The binder in this study covers a stretch of β-strands and an adjoining short helix on a DUF4488 domain-containing protein from Cellvibrio. The strands offer aromatic and aliphatic side chains, while acidic and basic residues lie on and around the helix and nearby loops. The binder is a 121-residue nanobody (VHH).

Target sequence: MKTIYAAVTSLLLVISSWAQAGELTGAWELEYAVYKNSTGEVVGEIKDKTTLSRKVLSDRHFTFITWDKSGKFTVAASGTYSLQGKDYKETVDATSEARLMGKTYEFNCEIKEGVWIHKGLEDGILIEEHWRKIN

Starting nanobody: EVQLVESGGGVVQPGGSLRLSCAASGFTFSKEDMYWYRQAAGIERELIASIRSDGSTRYVKSVKGRFTISRDNSENTMYLQMNSLRAEDTGLYYCATGPSVQFGYDDLFHWGQGTLVTVSS

In silico complex, binder last:
């Protein structure tokens, strides 16, 4: 009297590509950045905490605040973002720095071992930023 | 090789007007966003107005409605029309251009030498 029905419920873990937006949710700390001009010359670099920044993302919104190592505030911005595959876009709609207002910033993004890597181009400047997950 | 040269500063009474000019060379002016900054004594430079390559403009609250930024791409020149001037508008006025990176690398900007505006009674 044991008919084992072979309804082995295949517990299919469907990992959706849209889960990547949820993966950005949380807090991130700037670890490294480099900025290069069109000839590949380094024109700026952030390492050894010479500039400090914290970025917090919800499902659709980002906020960052940046300060120098003496604790002096430099810039804050917030707005909306989207992520499709590796194509990250953010649009600034509130900021302490009016030159950023209404701009859309585009990055190719990936996450490796808790580090969120941004690569993009803005006004002829090649941007690479490394953001470490806090916690 | 990028050059920005401001002119049109001077001494003016409260309520008066001035028009500043910024002559630009060494880059494709029509493709670049342009900015006016001012620096009062003892204060860091502050952005007061911007005009994008598409002609759209933005102003900080303290100048909105009194100042008008404009550009003439055929003359590679940006302007700032300043009306209803106040004593607190006194300062050194700079034009600037550069990439709009988000972090404080304003060192990537090109700056003019500035033109002095003095509003005094």
């Amino acid at each position: 009297m044991k008919t084992i029905y072979a309804a082995v419920t295949s517990l299919l873990l469907v990992i959706s590509s849209w889960a990547q937006a949820g993966e950005l949710t949380g807090a991130w700390e700037l670890e490294y950045a480099v900025y290069k001009n069109s000839t590949g010359e380094v024109v700026g670099e952030i390492k050894d905490k010479t500039t400090l920044s914290r970025k917090v993302l919800s499902d659709r919104h980002f906020t960052f605040i940046t300060w120098d190592k003496s604790g002096k505030f430099t810039v804050a911005a917030s707005g909306t973002y989207s992520l499709q595959g590796k194509d990250y876009k953010e649009t600034v709609d509130a900021t302490s720095e009016a030159r950023l207002m209404g701009k859309t910033y585009e990055f190719n993004c990936e996450i490796k071992e808790g580090v969120w890597i941004h690569k993009g181009l803005e006004d002829g400047i090649l941007i690479e930023e490394h953001w470490r997950k806090i916690n | 090789e990028v050059q920005l040269v401001e002119s049109g500063g001077g001494v003016v009474q409260p309520g008066g007007s001035l028009r500043l000019s910024c002559a630009a060379s060494g880059f494709t002016f029509s493709k670049e966003d342009m900015y006016w900054y001012r620096q009062a004594a003892g204060i860091e430079r502050e952005l007061i107005a911007s005009i994008r390559s598409d002609g759209s403009t933005r102003y900080v609250k303290s100048v909105k409605g009194r100042f008008t930024i404009s550009r003439d791409n055929s003359e590679n020149t940006m302007y700032l029309q300043m009306n209803s001037l106040r004593a607190e508008d006194t300062g050194l006025y700079y034009c600037a251009t550069g990439p709009s990176v988000q972090f404080g690398y304003d060192d990537l900007f090109h700056w003019g030498q500035g033109t002095l505006v003095t509003v005094s009674s």

Residues are numbered sequentially along each chain, without an antibody numbering scheme. Every structure and binding change here is a computational prediction rather than an observation. Each round mutates the best design so far, called the reference, and is judged against it.

## Round 1: Three CDR3 positions

If the binder takes on Pro99Ile/Tyr105Thr/Phe109Arg, its engagement with the target is predicted to be severely impaired. In the starting design, Pro99 rests against target Asp123 and Ile125, Phe109 grazes target Arg99, and binder Tyr105 has no lasting contact.

The variant cannot be placed reliably on the target. Losing proline may loosen CDR3, and the new arginine may repel target Arg99, but neither idea is tested separately. The starting design remains the reference.

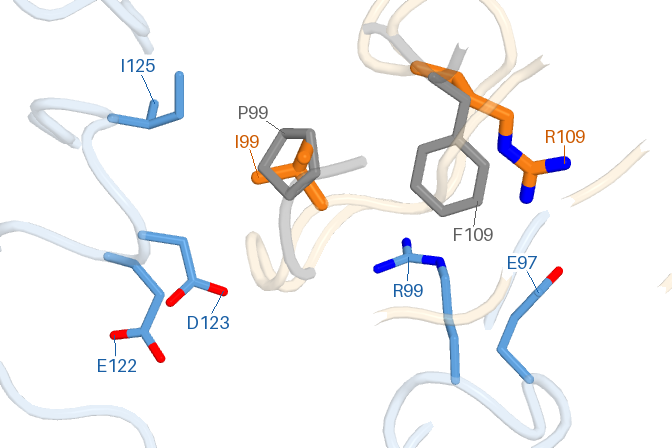
Pro99Ile and Phe109Arg near target Arg99, Asp123 and Ile125, with old side chains in gray, new ones in orange and target residues in blue. The close-ups each come from a single predicted structure, whose polar contacts are dashed; the text goes by what most predictions agree on, which may be fewer bonds.

## Round 2: Aromatics in CDR2 and CDR3

Judged against the reference, Arg52Trp/Pro99Tyr/Gln102Trp/Tyr105Arg confers greatly diminished predicted binding. It removes the CDR2 arginine that hydrogen-bonds to the backbone of target Met101. It also replaces CDR3 Gln102, which lies against target Phe64 and Tyr105 and hydrogen-bonds to target Glu90.

Three large rings may be more than these sites can accommodate, although no dependable pose emerges to show it. The mutations are discarded.

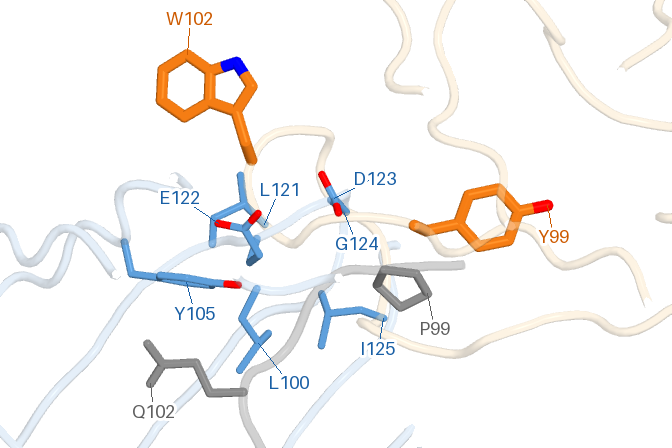
Gln102Trp and Pro99Tyr, laid onto the earlier design's pose, near target Leu100, Tyr105, Asp123 and Ile125.

## Round 3: All three loops

In silico, the Glu32Arg/Arg58Asn/Phe103Leu/Gly104Leu variant's affinity improves over the reference. In CDR3, Phe103 spans target Leu30, Ser53, Phe64, Thr66, Glu129 and Trp131, whereas the smaller leucine keeps Leu30 and Thr66. In CDR2, Asn58 only brushes target Met101, against which the arginine lay. Positions 32 in CDR1 and 104 in CDR3 have no stable contact before or after.

Binder Val101 gains contact with target Tyr35 but loses a backbone hydrogen bond to target Arg99. These changes do not readily explain the gain. All four mutations enter the new reference.

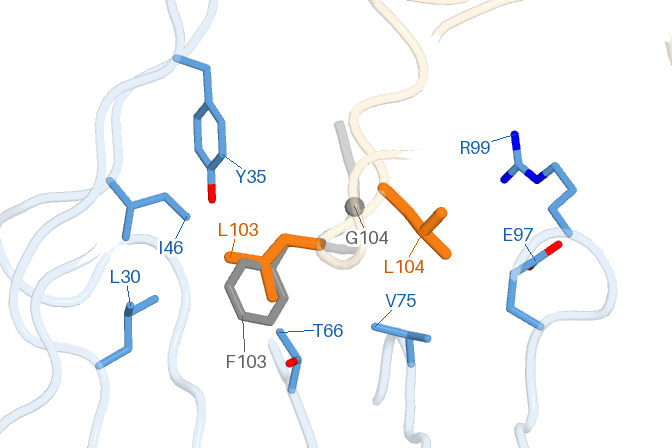
Phe103Leu and Gly104Leu with target Leu30, Tyr35, Ile46 and Thr66.

## Round 4: Positions 52, 98 and 99

Arg52Gln/Gly98Phe/Pro99Leu is expected to make the nanobody bind far worse. In the reference, Arg52 lies against target Lys103, while Gly98 and Pro99 begin CDR3 beside target Asp123.

Glycine permits unusual backbone angles and proline restricts them, so replacing both could reshape the loop. With no trustworthy pose for the variant, that remains an inference. The reference stands.

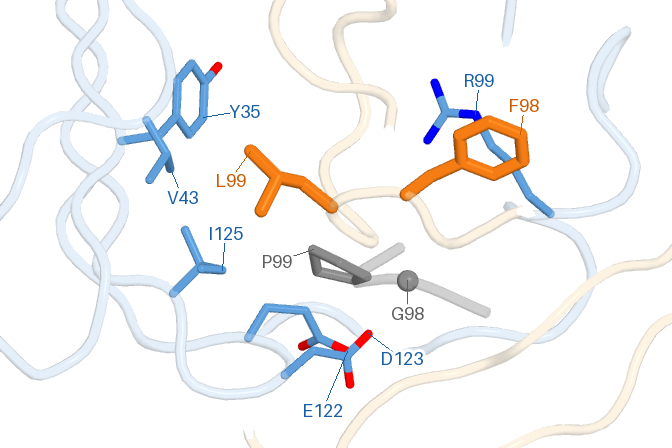
Pro99Leu and Gly98Phe near target Arg99, Asp123 and Ile125.

## Round 5: Position 52 alone

For Arg52Phe, the predicted verdict is a gain. The CDR2 arginine presses against target Lys103, bringing two positive charges together. Phenylalanine keeps that contact and adds target Gly102. Binder Asn58 also settles against target Met101, although binder Pro99 and Leu108 lose touch with target Ile125 and Val43, respectively.

A neutral ring probably suits this site because it can cover the lysine's hydrocarbon stem without repelling its tip. Phe52 is carried forward.

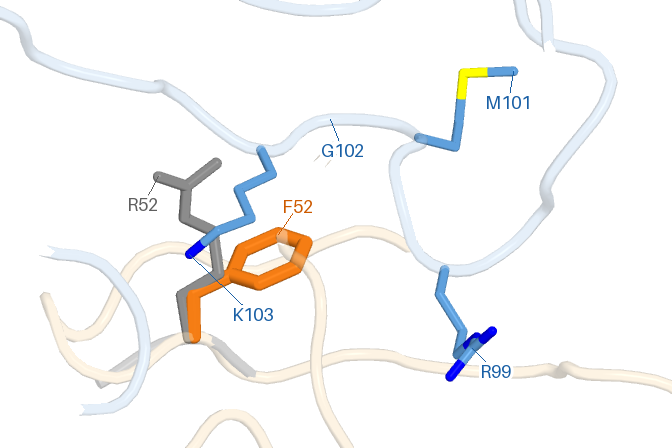
Arg52Phe with target Met101, Gly102 and Lys103, the old binder laid onto the new pose.

## Round 6: Positions 100 and 104

In the model, the Ser100Asp/Leu104Tyr variant looks like a worse binder than the reference. CDR3 Ser100 touches target Lys103 and uses its backbone to hydrogen-bond to target Tyr105. Aspartate forms salt bridges with target Arg99 and Lys103, but also approaches the target's negative Glu122. Leu104, by now modelled against target Tyr35, Val43 and Gly44, gives way to a tyrosine that trades Val43 for Ile46.

New salt bridges do not guarantee a gain. Repulsion and the cost of stripping water from aspartate may outweigh them, or the tyrosine may be responsible. Neither mutation is kept.

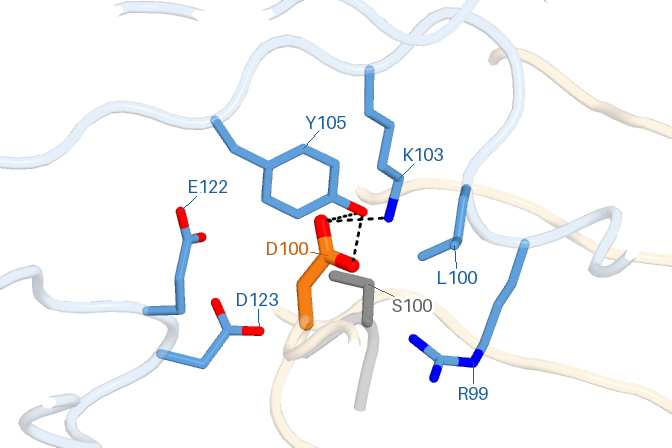
Ser100Asp among target Arg99, Lys103, Tyr105 and Glu122.

## Round 7: Position 98 alone

With Gly98Asn, the binder's predicted engagement is greatly impaired. The glycine only skims target Arg99 and Asp123, and asparagine finds no steady partner. Yet the pose shifts: binder Asp33 loses its salt bridge to target Lys103, and framework Leu47 leaves target Ala98.

A residue can matter while contributing little contact. Glycine probably allows a CDR3 shape that a side chain disturbs, which also fits round 4. Gly98 stays.

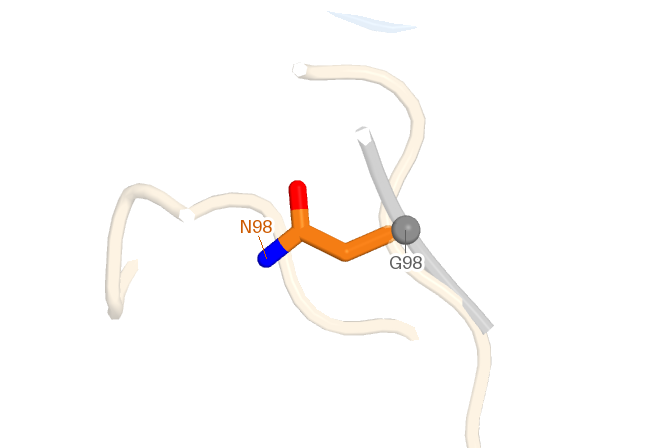
Gly98Asn, with the old binder laid onto the new pose and no target residue near enough to draw.

## Round 8: Position 35 and CDR3

Relative to the reference, Tyr35Met/Gln102Lys/Leu103Val/Phe109Ile confers much weaker computed binding. Binder Tyr35, in CDR1, and Phe109 both lie against target Arg99 in the reference. Gln102 hydrogen-bonds to target Glu90, and Leu103 covers the patch around target Phe64 and Trp131.

The variant removes two rings, shortens the leucine and puts a charge in a partly aromatic site. It has no reliable pose, so the damage cannot be apportioned, and it is dropped.

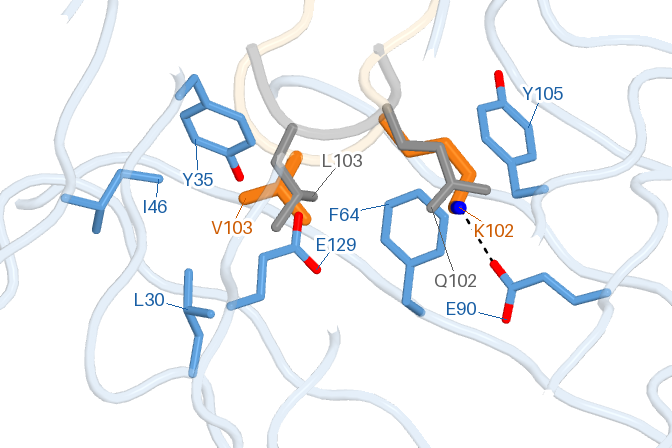
Gln102Lys and Leu103Val near target Leu30, Phe64, Glu90 and Tyr105.

## Round 9: Position 33 alone

The Asp33Asn variant's computed affinity declines sharply relative to the reference. This CDR1 aspartate forms a salt bridge with target Lys103, despite lying near target Glu122. Asparagine instead hydrogen-bonds to target Asp123, while binder Arg32 and Asn58 lose their respective contacts with target Asp123 and Met101.

Since asparagine is nearly the same size but neutral, the negative charge appears to be what counts. Asp33 is retained.

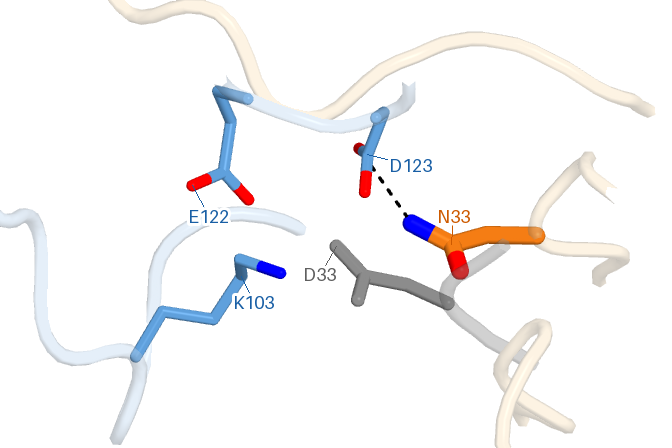
Asp33Asn with target Lys103, Glu122 and Asp123.

## Round 10: Positions 31 and 101

Lys31Arg/Val101Ile is predicted to make the nanobody bind better. In CDR1, Lys31 hardly reaches target Asp123, whereas arginine rests against it. In CDR3, Ile101 keeps valine's contacts with target Tyr35 and Ile125, though not Ile127 in this model. Binder Pro99 regains target Ile125.

A slightly larger aliphatic group may fit this nonpolar surface more snugly, and arginine suits an acidic neighbor, but their contributions are not separated here. Both join the reference.

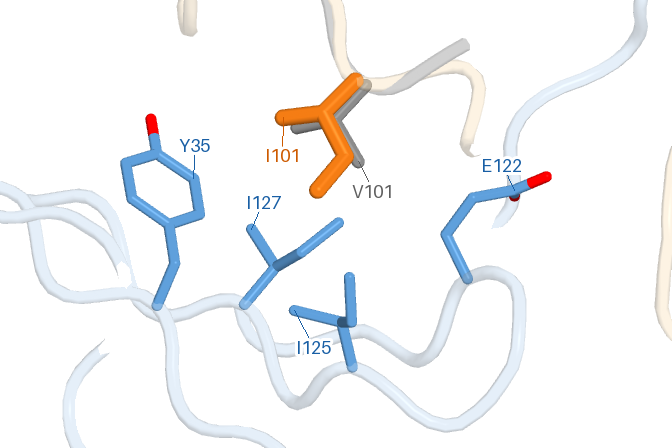
Val101Ile with target Tyr35, Glu122, Ile125 and Ile127.

## Round 11: Position 100 alone

The computed verdict on Ser100Ala is a loss. Alanine preserves both the contact with target Lys103 and the backbone hydrogen bond to target Tyr105. Further along CDR3, Leu104 loses contact with target Gly44.

The contacts offer little explanation for why removing the hydroxyl should hurt. The reference is unchanged.

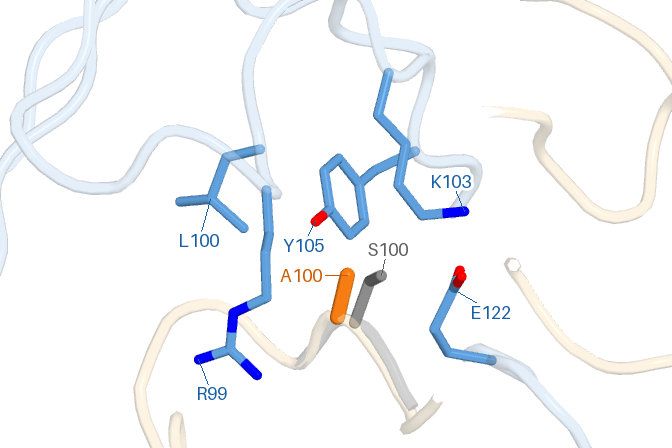
Ser100Ala beside target Lys103, Tyr105 and Glu122.

## Round 12: Two reversions and two new residues

The Arg32Tyr/Phe52Arg/Asn58Arg/Tyr105Leu variant looks, by prediction, like a worse binder than the reference. Tyrosine gives up a salt bridge that Arg32 now makes with target Asp123, and Arg52 again puts positive charge beside target Lys103.

Other changes add contacts. Arg58 hydrogen-bonds to the backbone of target Met101, and Leu105 reaches target Val75, Glu97, Arg99 and Leu100, where the binder's tyrosine had no steady hold. Round 5 makes Arg52 a plausible contributor to the loss. The set is not adopted.

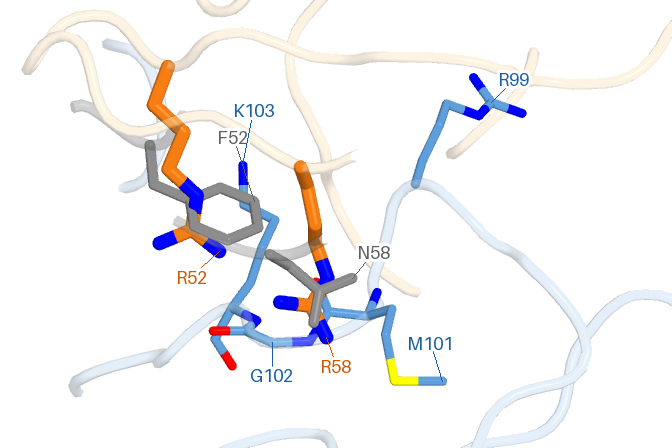
Phe52Arg and Asn58Arg near target Met101, Gly102 and Lys103.

## Round 13: Positions 100, 105 and 109

If the binder takes on Ser100Ala/Tyr105Leu/Phe109Glu, its engagement is expected to be enhanced. Within CDR3, Ala100 keeps serine's contacts, Leu105 settles onto the target helix at Glu97, Arg99 and Leu100, and Glu109 gives up phenylalanine's contact with target Arg99. That arginine gains contact with binder Leu47 and a hydrogen bond from the backbone of binder Pro99, while binder Gln102 reaches target Leu100.

Ser100Ala alone is unfavorable, so the benefit presumably comes from the other mutations or from the combination. Leucine's fit against the helix is an attractive explanation, but it is never tested alone. All three are carried forward.

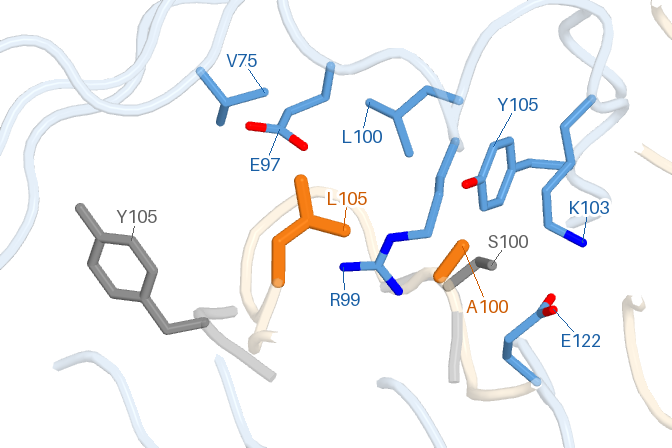
Ser100Ala and Tyr105Leu with target Glu97, Arg99, Leu100, Lys103 and Tyr105.

## Round 14: Positions 52 and 101

Against this reference, Phe52Ile/Ile101Lys confers far poorer modelled binding. Phe52 covers target Gly102 and Lys103, and Ile101 sits among target Tyr35, Glu122, Ile125 and Ile127.

Lysine might pair with that glutamate, but would bring a charge into largely nonpolar surroundings, while isoleucine at 52 lacks the ring's flat face. No convincing pose is available to distinguish these possible costs. Both mutations are discarded.

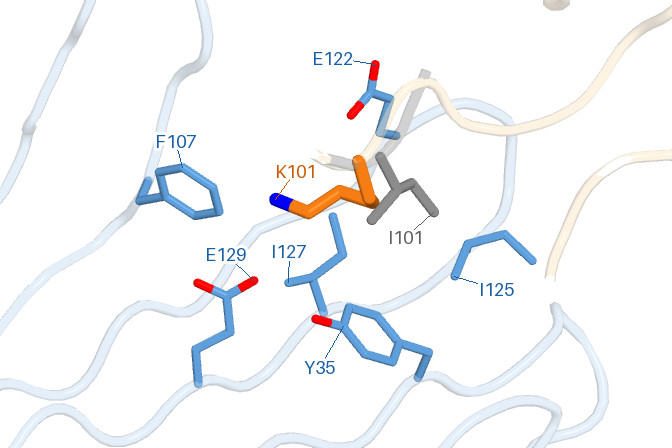
Ile101Lys among target Tyr35, Glu122, Ile125 and Ile127.

## Round 15: The middle of CDR3

In silico, the Ala100Tyr/Leu103Pro/Leu105Val variant's affinity falls far below the reference's. Tyr100 lies on the target helix instead of target Lys103, and Val105 loses leucine's hold on that helix. Pro103 leaves target Leu30, Phe64, Thr66 and Trp131 for Tyr35 and Ile46. Binder Gln102 also loses its hydrogen bond to target Glu90.

Together, the mutations seem to rearrange the loop and draw it off its hydrophobic patch. None is kept.

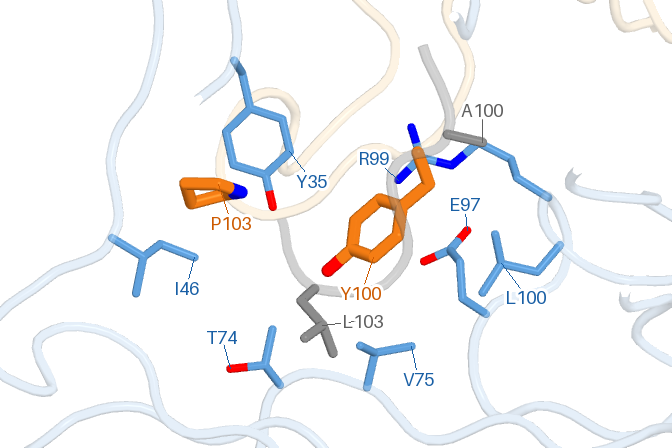
Leu103Pro and Ala100Tyr near target Tyr35, Ile46, Glu97, Arg99 and Leu100, the old binder laid onto the new pose.

## Round 16: Positions 33 and 58

Asp33Lys/Asn58Leu makes the nanobody bind much worse in the prediction. Lys33 hydrogen-bonds to the backbone of target Arg99, but the salt bridge to target Lys103 is gone. In CDR2, Leu58 loses asparagine's contacts with target Met101 and Gly102.

A new salt bridge between binder Asp106 and target Arg99 evidently does not compensate. The result agrees with round 9 on the value of an acid at 33, though Leu58 may share the blame. The reference holds.

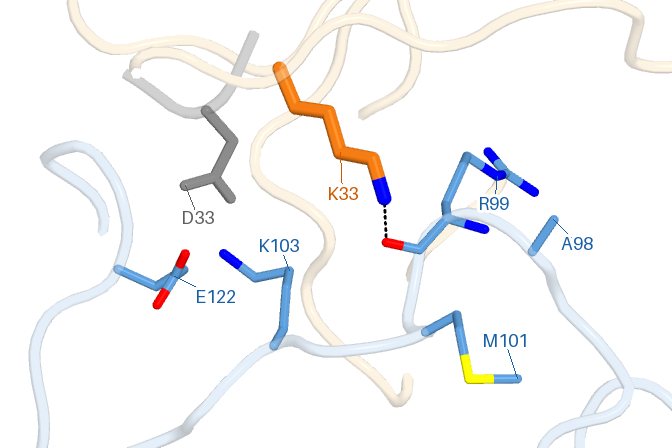
Asp33Lys near target Arg99, Lys103 and Glu122.

## Round 17: Charges and a tyrosine

For Arg31Asp/Ala100Asp/Gln102Tyr/Leu105Arg, the predicted verdict is a large loss. Position 31 stays at the fringe of target Asp123. Asp100 forms salt bridges with target Arg99 and Lys103, and Tyr102 keeps a hydrogen bond to target Glu90 while adding target Val92. Arg105 pairs with target Glu97 but approaches the target's positive Arg99 and gives up Leu100. Binder Arg32 loses its salt bridge to target Asp123.

As in round 6, extra ion pairs accompany a loss, perhaps because charges are hard to satisfy on such a mixed surface. The variant is set aside.

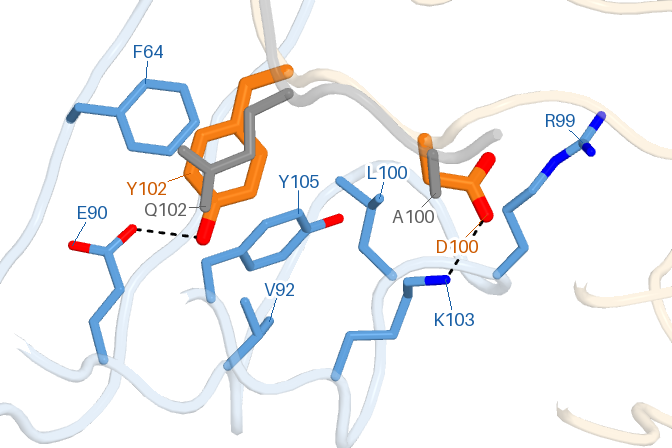
Gln102Tyr and Ala100Asp with target Phe64, Glu90, Val92, Arg99 and Lys103.

## Round 18: Position 31 alone

As modelled, the Arg31Lys variant looks like neither a better nor a worse binder than the reference. Either CDR1 side chain only grazes target Asp123, and binder Ile101 loses contact with target Glu122 at no apparent cost.

This suggests that Val101Ile supplies the gain in round 10, although the background has since changed. Arg31 stays.

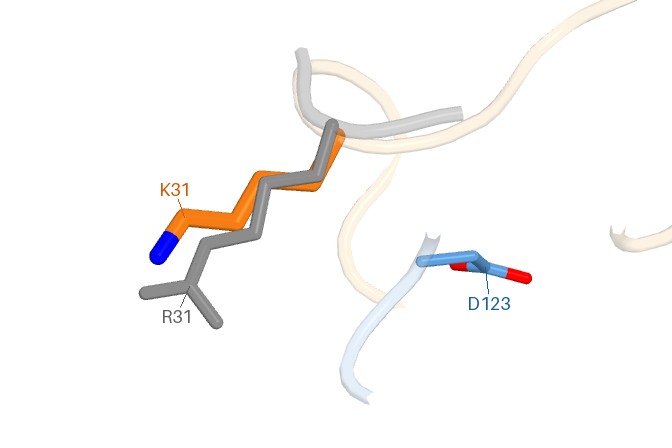
Arg31Lys beside target Asp123.

## What the target asks of a binder

The best design overall is the reference from round 13, which is predicted to bind far better than the start and has a confidently modelled interface. It carries Lys31Arg/Glu32Arg/Arg52Phe/Arg58Asn/Ser100Ala/Val101Ile/Phe103Leu/Gly104Leu/Tyr105Leu/Phe109Glu.

Final nanobody: EVQLVESGGGVVQPGGSLRLSCAASGFTFSRRDMYWYRQAAGIERELIASIFSDGSTNYVKSVKGRFTISRDNSENTMYLQMNSLRAEDTGLYYCATGPAIQLLLDDLEHWGQGTLVTVSS

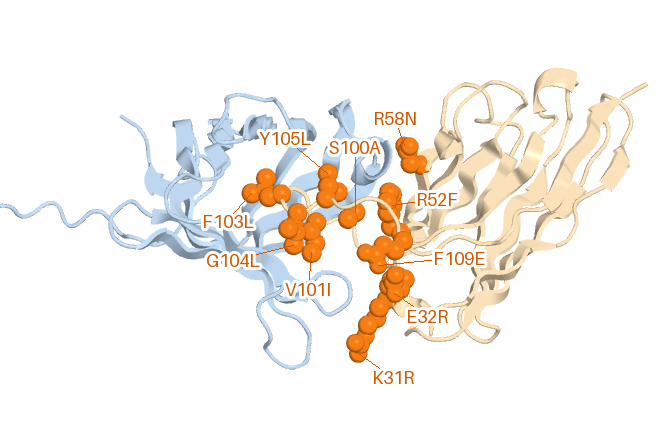
The whole final complex, with the target pale blue, the binder pale orange and side chains that differ from the start as orange spheres.

The predictions favor a CDR3 that presents mostly aliphatic side chains. Ile101 meets target Tyr35, Ile125 and Ile127; Leu103 covers target Leu30, Phe64, Thr66 and Trp131; Leu104 touches target Tyr35 and Gly44; and Leu105 lies on the helix. Among them, Gln102 supplies a neutral hydrogen bond to target Glu90. Gly98, probably with Pro99, appears to set the loop's shape. Most of these preferences rest on combined mutations, so they are firmer as a set than individually.

The clearest evidence concerns target Lys103, where the predictions favor an acid at binder position 33 and a neutral phenylalanine at 52. Nearby, binder Arg32 pairs with target Asp123, binder Tyr35 and Leu47 rest against target Arg99, and position 31 accepts either lysine or arginine.

The predictions disfavor neutralizing Asp33, restoring positive charge at 52 and adding a side chain at 98. They also go against the combinations that put charges or large rings at binder positions 100 to 102, even when these create new salt bridges.